# Side-chain edits in a minibinder against PhaE

An arginine on a helix of the bacterial poly(3-hydroxyalkanoate) polymerase subunit PhaE stood out in the target site. The starting 65-residue minibinder laid methionine and aromatic side chains against it and hydrogen-bonded to it through the backbone. Nothing here was measured experimentally; all structures and binding effects were computed.

Target sequence: MPKGPTTADAQVILQLYDLRREAEMRKARSWWFGSFWPQGVDDFMKVMNAVGTPENAWLRQVAGYWDMAAALAVQGAVNQELFLVPSFSGEMFTVFAKVRPFLKELREKIGNPELLANIETLINGSKKERERLKQFEVRLAARRKLMMEAAAAKAS

Starting binder sequence: SYVLNEDEMLDLYRRLLRWFRRKFFEAYPGASEEDFDRAEMEVYDIVFFFPKDEWYRLWQFLKQQ

This is the structural model for those sequences.
């Protein structure tokens, strides 16, 4: 019999979800999903270096949250199948997808080879999860184009 | 099942925007463009995480609108 998630796993998942409902975290998540479209290391570092801005705090809060949450799943502190249900961790995939194209350069620039490593481990852990990442990359690329079209239209 | 490529996904988003805008202002004719922008973002947040089969069905539905 395959091992399924326990009530303890469900409790950890619910607590992690509750952390995302905090008001400032909700602003951070909204900014990451809708407003943060880095095209490379320089775009990312511009926000990372702008200490004291809301965007700097939002970047760190969401990235830190998912890094911690992914570490729990990698270490077996929570059932990975339950963790990887899209309704819970789909956002983790969008965070990774936005950074993945320049992640190697970013790790070198920051001097941290472990940046987002737990997230990477989970997503690369199966063909299913790698295929899901590709779907989200396509969806994000298309959405970015739409957002740029809308911004251009409003500026005219 | 069918996975939309980037161009097909963009076509879906454009059609969804047109369709939702029409429905939104039919329901709320006095609403502002700012109200619509906020509501549109919520719709995109919801549909973004649809399973691939639901995305394909949504795209086919929107093509007929």
């Amino acid at each position: 019999m395959p091992k399924g998630p326990t009530t303890a796993d469900a409790q950890v998942i619910l607590q992690l979800y509750d952390l995302r409902r905090e008001a400032e975290m909700r602003k951070a998540r909204s900014w990451w999903f809708g407003s943060f479209w880095p095209q490379g290391v320089d775009d990312f570092m511009k926000v990372m270096n702008a200490v004291g801005t809301p965007e700097n705090a939002w970047l760190r809060q969401v990235a830190g949250y998912w890094d911690m949450a992914a570490a729990l799943a990698v270490q077996g502190a929570v059932n990975q199948e339950l963790f990887l249900v899209p309704s819970f961790s789909g956002e983790m995939f969008t965070v990774f997808a936005k950074v993945r194209p320049f992640l190697k350069e970013l790790r070198e620039k920051i001097g941290n080879p472990e940046l987002l490593a737990n997230i990477e481990t989970l997503i690369n852990g199966s063909k299913k999860e790698r295929e899901r990442l590709k779907q989200f990359e396509v969806r994000l690329a298309a959405r970015r184009k739409l957002m740029m079209e809308a911004a251009a239209a409003k500026a005219s | 099942s069918y996975v939309l490529n980037e161009d097909e996904m963009l076509d879906l988003y454009r059609r969804l925007l047109r369709w939702f805008r029409r429905k939104f202002f039919e329901a709320y004719p006095g609403a502002s463009e700012e109200d619509f922008d906020r509501a549109e973002m919520e719709v995109y947040d919801i549909v973004f995480f649809f399973p691939k089969d639901e995305w394909y069905r949504l795209w086919q539905f929107l093509k007929q609108q």

The arginine was target Arg139. Binder helix 1 ran along the target from there to Glu149, while helix 2 placed Phe48 and Phe49 against a largely nonpolar patch around target Phe33, Thr94 and Phe136. Each variant was compared with the baseline, the best design up to that point.

## Tyr13 to Phe

Binder Tyr13 was changed to Phe, and the predicted outcome was a decline in binding. On helix 1, the tyrosine had rested against target Ala142, Arg143 and Leu146. The variant could not be placed reliably, so a role for the missing hydroxyl was only an inference. Tyr13 stayed.

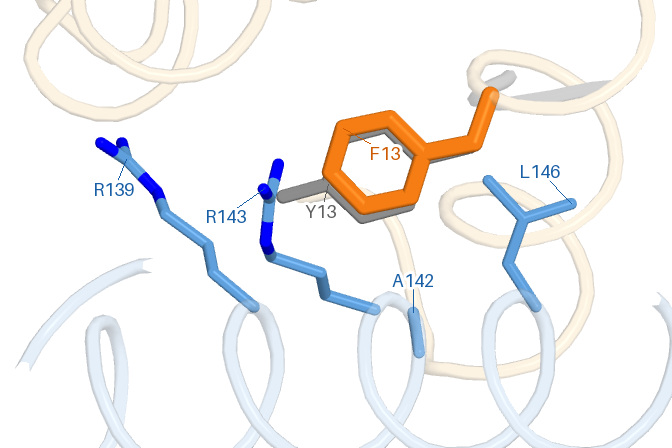
Tyr13 to Phe, with the old side chain gray, the new one orange, and target Arg139, Ala142, Arg143 and Leu146 blue. Throughout, dashed lines are the polar contacts of just the one model drawn; some don't hold up in repeat predictions, and the text doesn't count them.

## Arg14 to Trp

Modeling suggested that, upon changing Arg14 to Trp, the binder lost affinity. This helix 1 arginine had formed a salt bridge with target Glu149. No dependable pose emerged, but a neutral indole cannot supply that charge pairing, which may explain the loss. The edit was dropped.

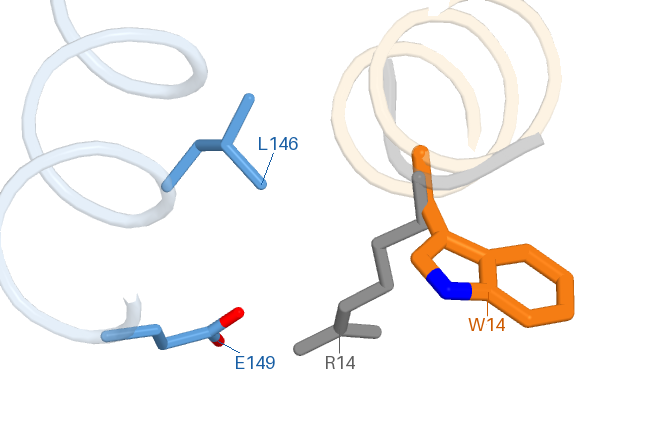
Arg14 to Trp, laid onto the baseline pose, near target Leu146 and Glu149.

## Phe48 to Glu

The Phe48 to Glu variant was predicted to be detrimental. From helix 2, the ring had contacted target Phe33, Thr94, Phe136, Arg139 and Leu140. The variant's placement was uncertain, although burying a carboxylate among mostly nonpolar groups would probably be costly. The baseline stood.

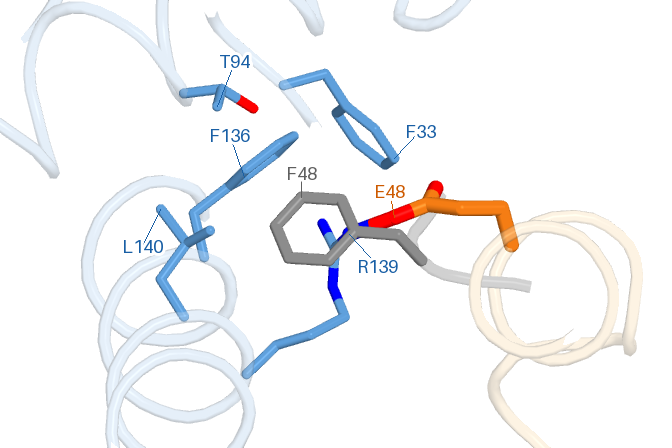
Phe48 to Glu among target Phe33, Thr94, Phe136, Arg139 and Leu140.

## Leu10 to Asp

Changing binder Leu10 to Asp lowered predicted binding. The leucine, on helix 1, had lain against target Lys145 and Leu146. The model gave no trustworthy arrangement for the variant; a short, charged side chain presumably covered that surface poorly. Leu10 was retained.

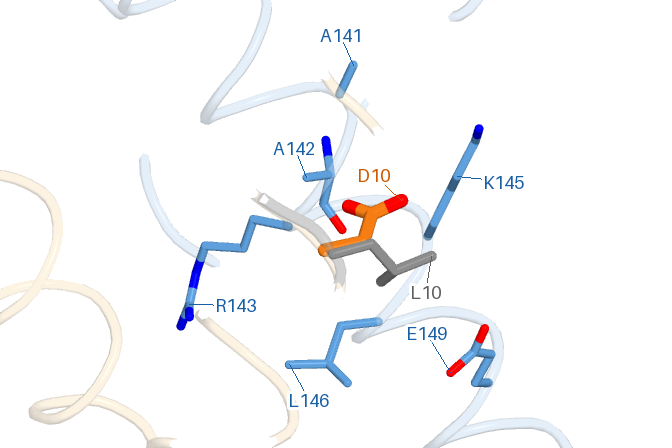
Leu10 to Asp, laid onto the baseline pose, with target residues including Ala142, Lys145, Leu146 and Glu149.

## Lys52 to Asn

Modeling suggested that the binder gained affinity with Lys52 to Asn. On helix 3, the lysine had only grazed target Gln135 and Arg139, whereas the asparagine hydrogen-bonded to Arg139. A neutral amide that can accept a hydrogen bond likely suited the arginine better than another positive charge. The edit entered the baseline.

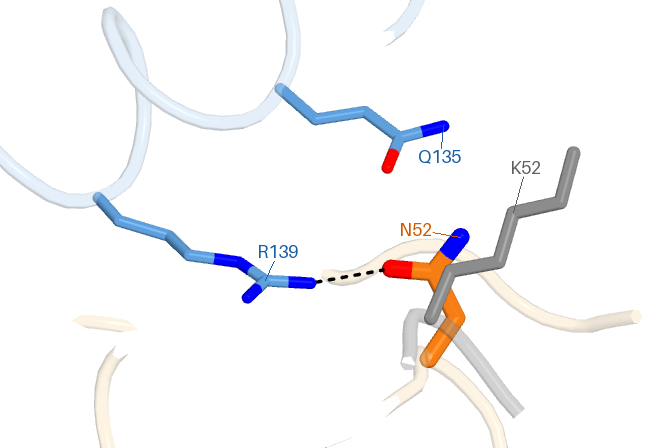
Lys52 to Asn beside target Gln135 and Arg139.

## Phe48 to Trp

The computed verdict on binder Phe48 to Trp was unfavorable. The indole kept most of the phenylalanine's partners and hydrogen-bonded to target Thr94. However, binder Phe49 lost its packing against Thr94, and a baseline salt bridge between binder Asp45 and target Arg143 disappeared. The larger ring may have displaced its neighbors, and it was not kept.

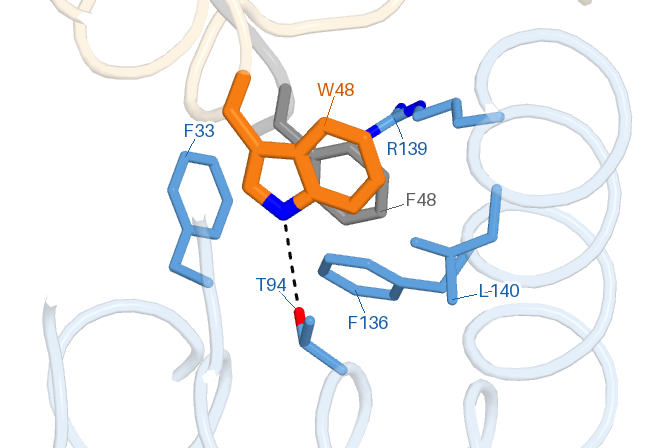
Phe48 to Trp among target Phe33, Thr94, Phe136, Arg139 and Leu140.

## Trp55 to Leu

Binder Trp55 was changed to Leu, and the outcome was a large predicted improvement. Both side chains leaned on target Arg139 from helix 3, but in the variant binder Asn52 also hydrogen-bonded to target Gln135. The smaller residue may have let the helix settle more favorably while preserving nonpolar contact. Leu55 was carried forward with Asn52.

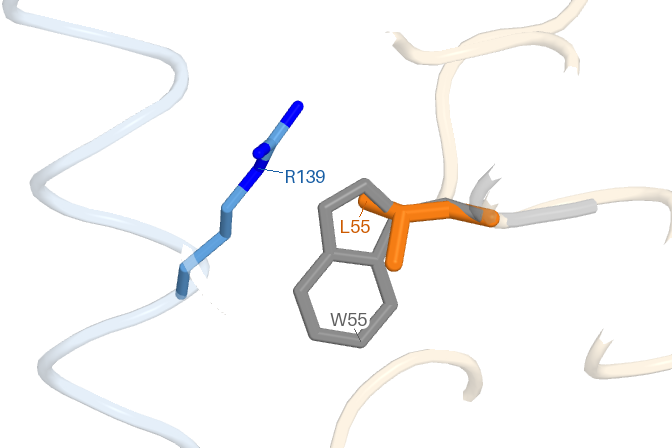
Trp55 to Leu next to target Arg139.

## Tyr44 to Leu

With Tyr44 to Leu, the binder gained modeled affinity. This helix 2 position met target Arg143 and Leu146 both before and after, so the contacts did not explain the gain. An aliphatic side chain may simply have fitted that surface better. Leu44 joined the baseline.

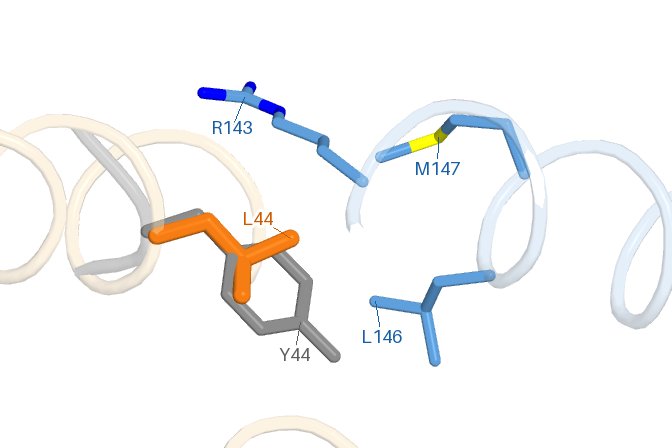
Tyr44 to Leu near target Arg143, Leu146 and Met147.

## Phe48 to Leu

The Phe48 to Leu variant was computed to be detrimental. Leucine kept contact with target Thr94, Arg139 and Leu140, including the backbone hydrogen bond to Arg139, but no longer reached Phe33 or Phe136. Binder Tyr13 gained a hydrogen bond to the Arg139 backbone, and binder Phe49 met target Glu91. These additions apparently did not offset the lost aromatic packing, and Phe48 stayed.

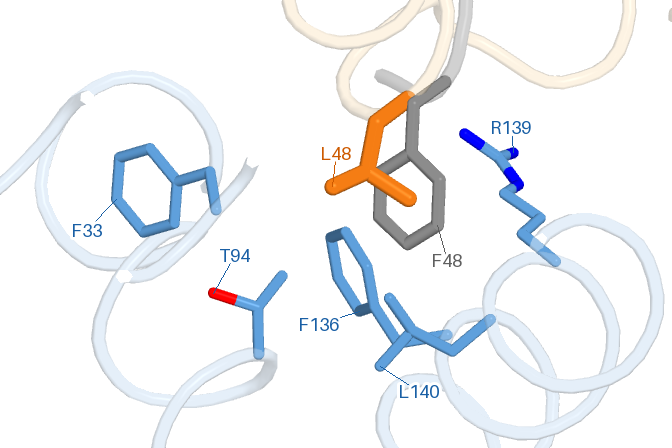
Phe48 to Leu among target Phe33, Thr94, Phe136, Arg139 and Leu140.

## Phe48 to Asn

Changing binder Phe48 to Asn brought a steep decline in predicted binding. The asparagine hydrogen-bonded to target Thr94, touched Phe136 and kept the backbone bond to Arg139, but packing against Phe33, Arg139 and Leu140 was gone. Binder Phe49 also left target Phe33 while gaining Glu91. A small amide probably left the nonpolar patch poorly covered. The edit was rejected.

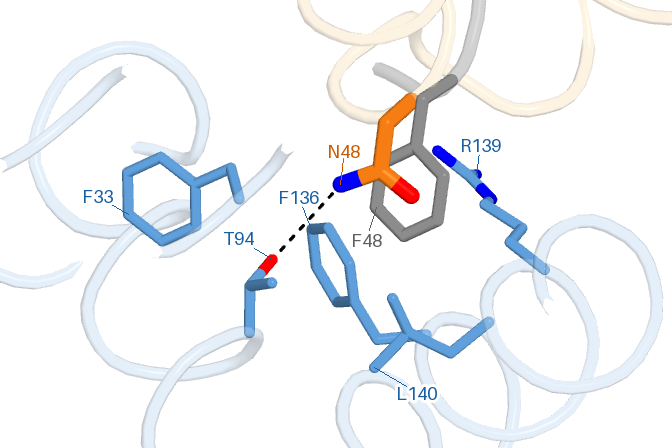
Phe48 to Asn among target Phe33, Thr94, Phe136, Arg139 and Leu140.

## Asp45 to Asn

Modeling suggested that, upon changing Asp45 to Asn, the binder retained about the same affinity. The helix 2 residue still lay against target Phe33, its salt bridge to Arg143 became a hydrogen bond, and binder Phe49 picked up target Glu91. A neutral polar partner thus seemed sufficient for Arg143. With no clear gain, the baseline kept Asp45.

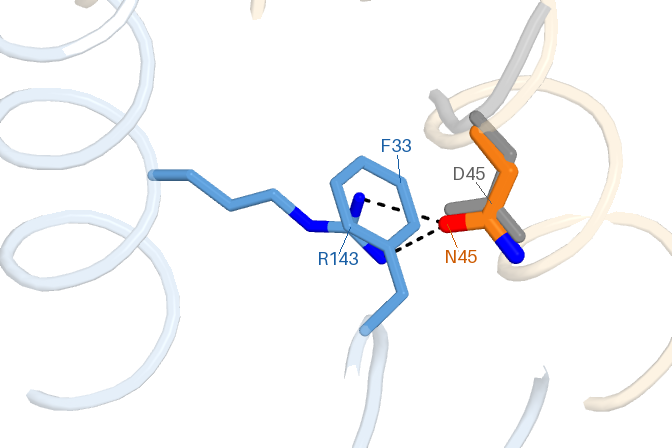
Asp45 to Asn beside target Phe33 and Arg143.

## Leu10 to Arg

The prediction for binder Leu10 to Arg was unfavorable. Arginine still touched target Lys145, but brought a like charge close to it and gave up the contact with Leu146. Repulsion may have contributed, though the decline with aspartate too suggested that the position mainly needed nonpolar packing. Leu10 remained.

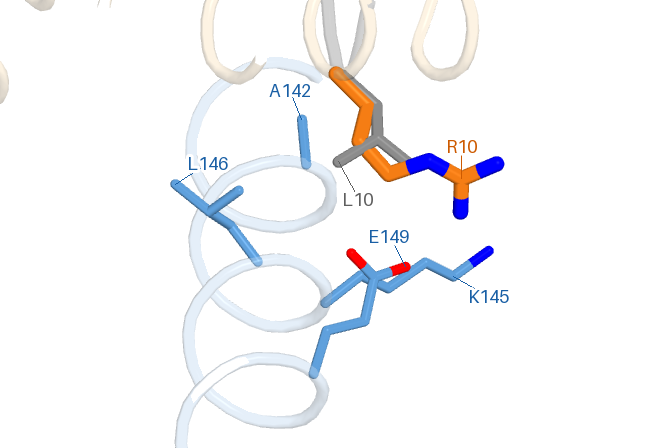
Leu10 to Arg near target Ala142, Lys145, Leu146 and Glu149.

## Asn5 to Phe

Binder Asn5 was changed to Phe, and predicted binding fell sharply. In the loop before helix 1, either residue only brushed target Val138, so the contacts offered no explanation. Asparagine often caps the start of a helix, and losing such a role was one possibility. The edit was discarded.

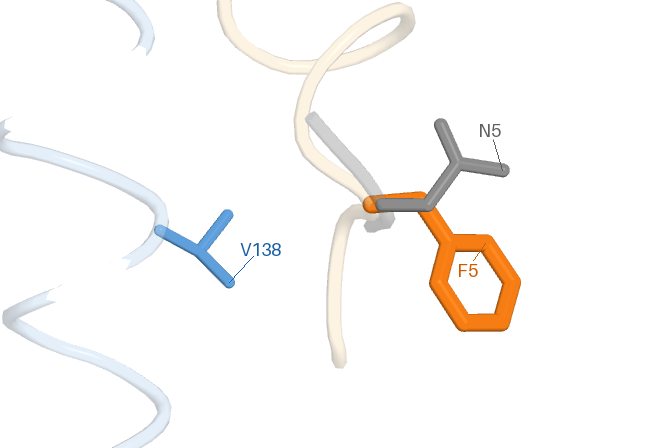
Asn5 to Phe near target Val138.

## Tyr13 to Ala

Modeling indicated that the binder lost affinity with Tyr13 to Ala. Where tyrosine had covered target Ala142, Arg143 and Leu146, alanine scarcely reached Leu146. Together with the phenylalanine variant, this suggested that both ring and hydroxyl were useful. The baseline was unchanged.

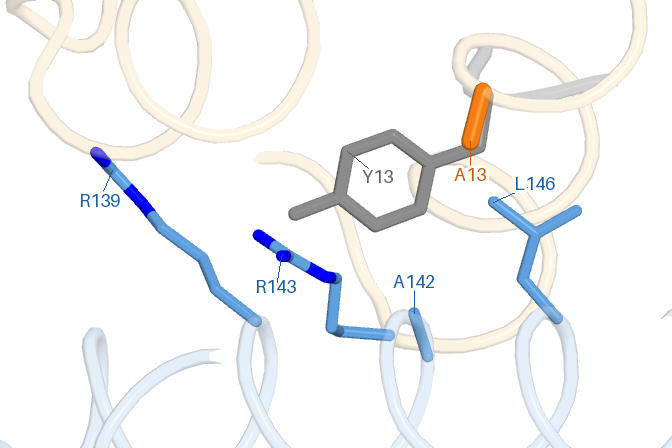
Tyr13 to Ala near target Arg139, Ala142, Arg143 and Leu146.

## Glu6 to Ser

The Glu6 to Ser variant was predicted to be detrimental. On helix 1, glutamate had lain against target Ala141 and Ala142 and formed a salt bridge with Lys145. Serine made only glancing contact with target Val138 and those alanines, probably lacking both the reach and the charge. Glu6 was kept.

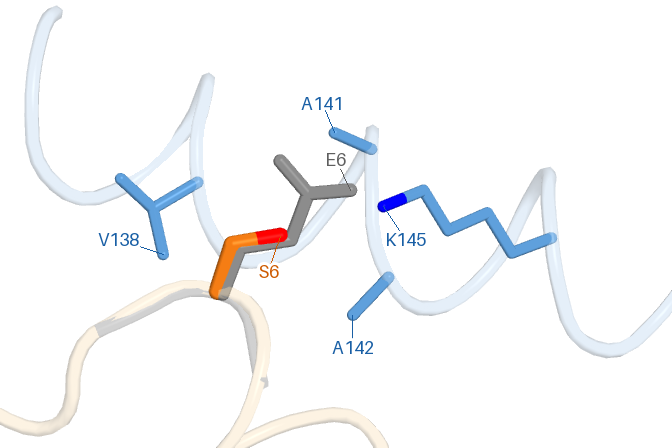
Glu6 to Ser near target Val138, Ala141, Ala142 and Lys145.

## Phe48 to Trp alongside Leu44 and Leu55

Binder Phe48 was changed to Trp on the updated baseline, and the outcome was a large predicted decline. The indole hydrogen-bonded to target Thr94 and contacted Thr94, Phe136, Arg139, Leu140 and Arg143, but missed Phe33. The backbone bond to Arg139 persisted. As with the earlier tryptophan, binder Phe49 lost target Thr94, again suggesting that extra bulk disturbed the adjacent ring. Phe48 was retained.

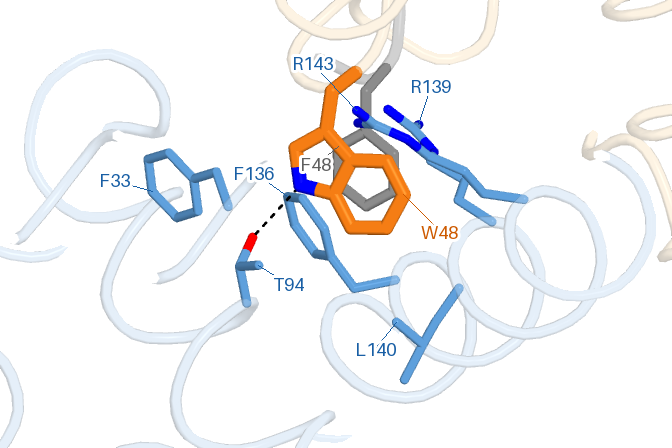
Phe48 to Trp among target Phe33, Thr94, Phe136, Arg139, Leu140 and Arg143.

## The resulting design and the site's preferences

The best design combined Tyr44 to Leu, Lys52 to Asn and Trp55 to Leu. It was predicted to bind far better than the start, and its interface was modeled with confidence.

Final binder sequence: SYVLNEDEMLDLYRRLLRWFRRKFFEAYPGASEEDFDRAEMEVLDIVFFFPNDELYRLWQFLKQQ

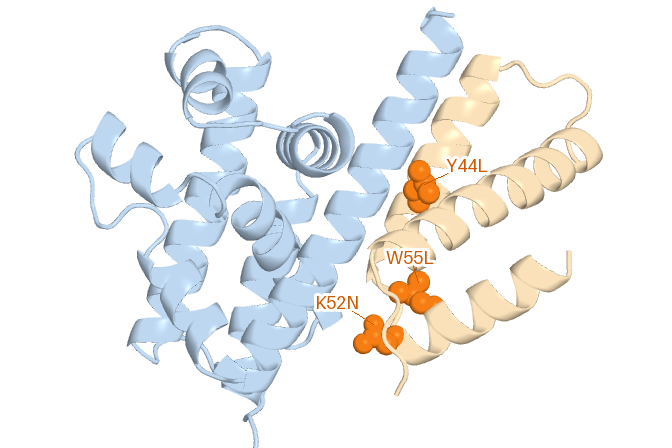
The final complex, with the target pale blue, the binder pale orange and side chains that differ from the start as orange spheres.

The predictions favored phenylalanine at binder position 48, beside Phe49, against target Phe33 and Phe136; the larger, smaller, polar and charged replacements all fared worse. Around target Arg139, they favored backbone hydrogen bonds from binder residues 48 and 50, a neutral amide at 52, and leucine over tryptophan at 55. Target Leu146 was best served by binder Leu10, Tyr13 and Leu44, and target Lys145 and Glu149 by the opposite charges of binder Glu6 and Arg14. Binder position 45 accepted either Asp or Asn against target Arg143.

The predictions argued against charge at binder position 10, trimming Tyr13 or Glu6, placing phenylalanine at 5, and trading the fit of Phe48 for a hydrogen bond to target Thr94.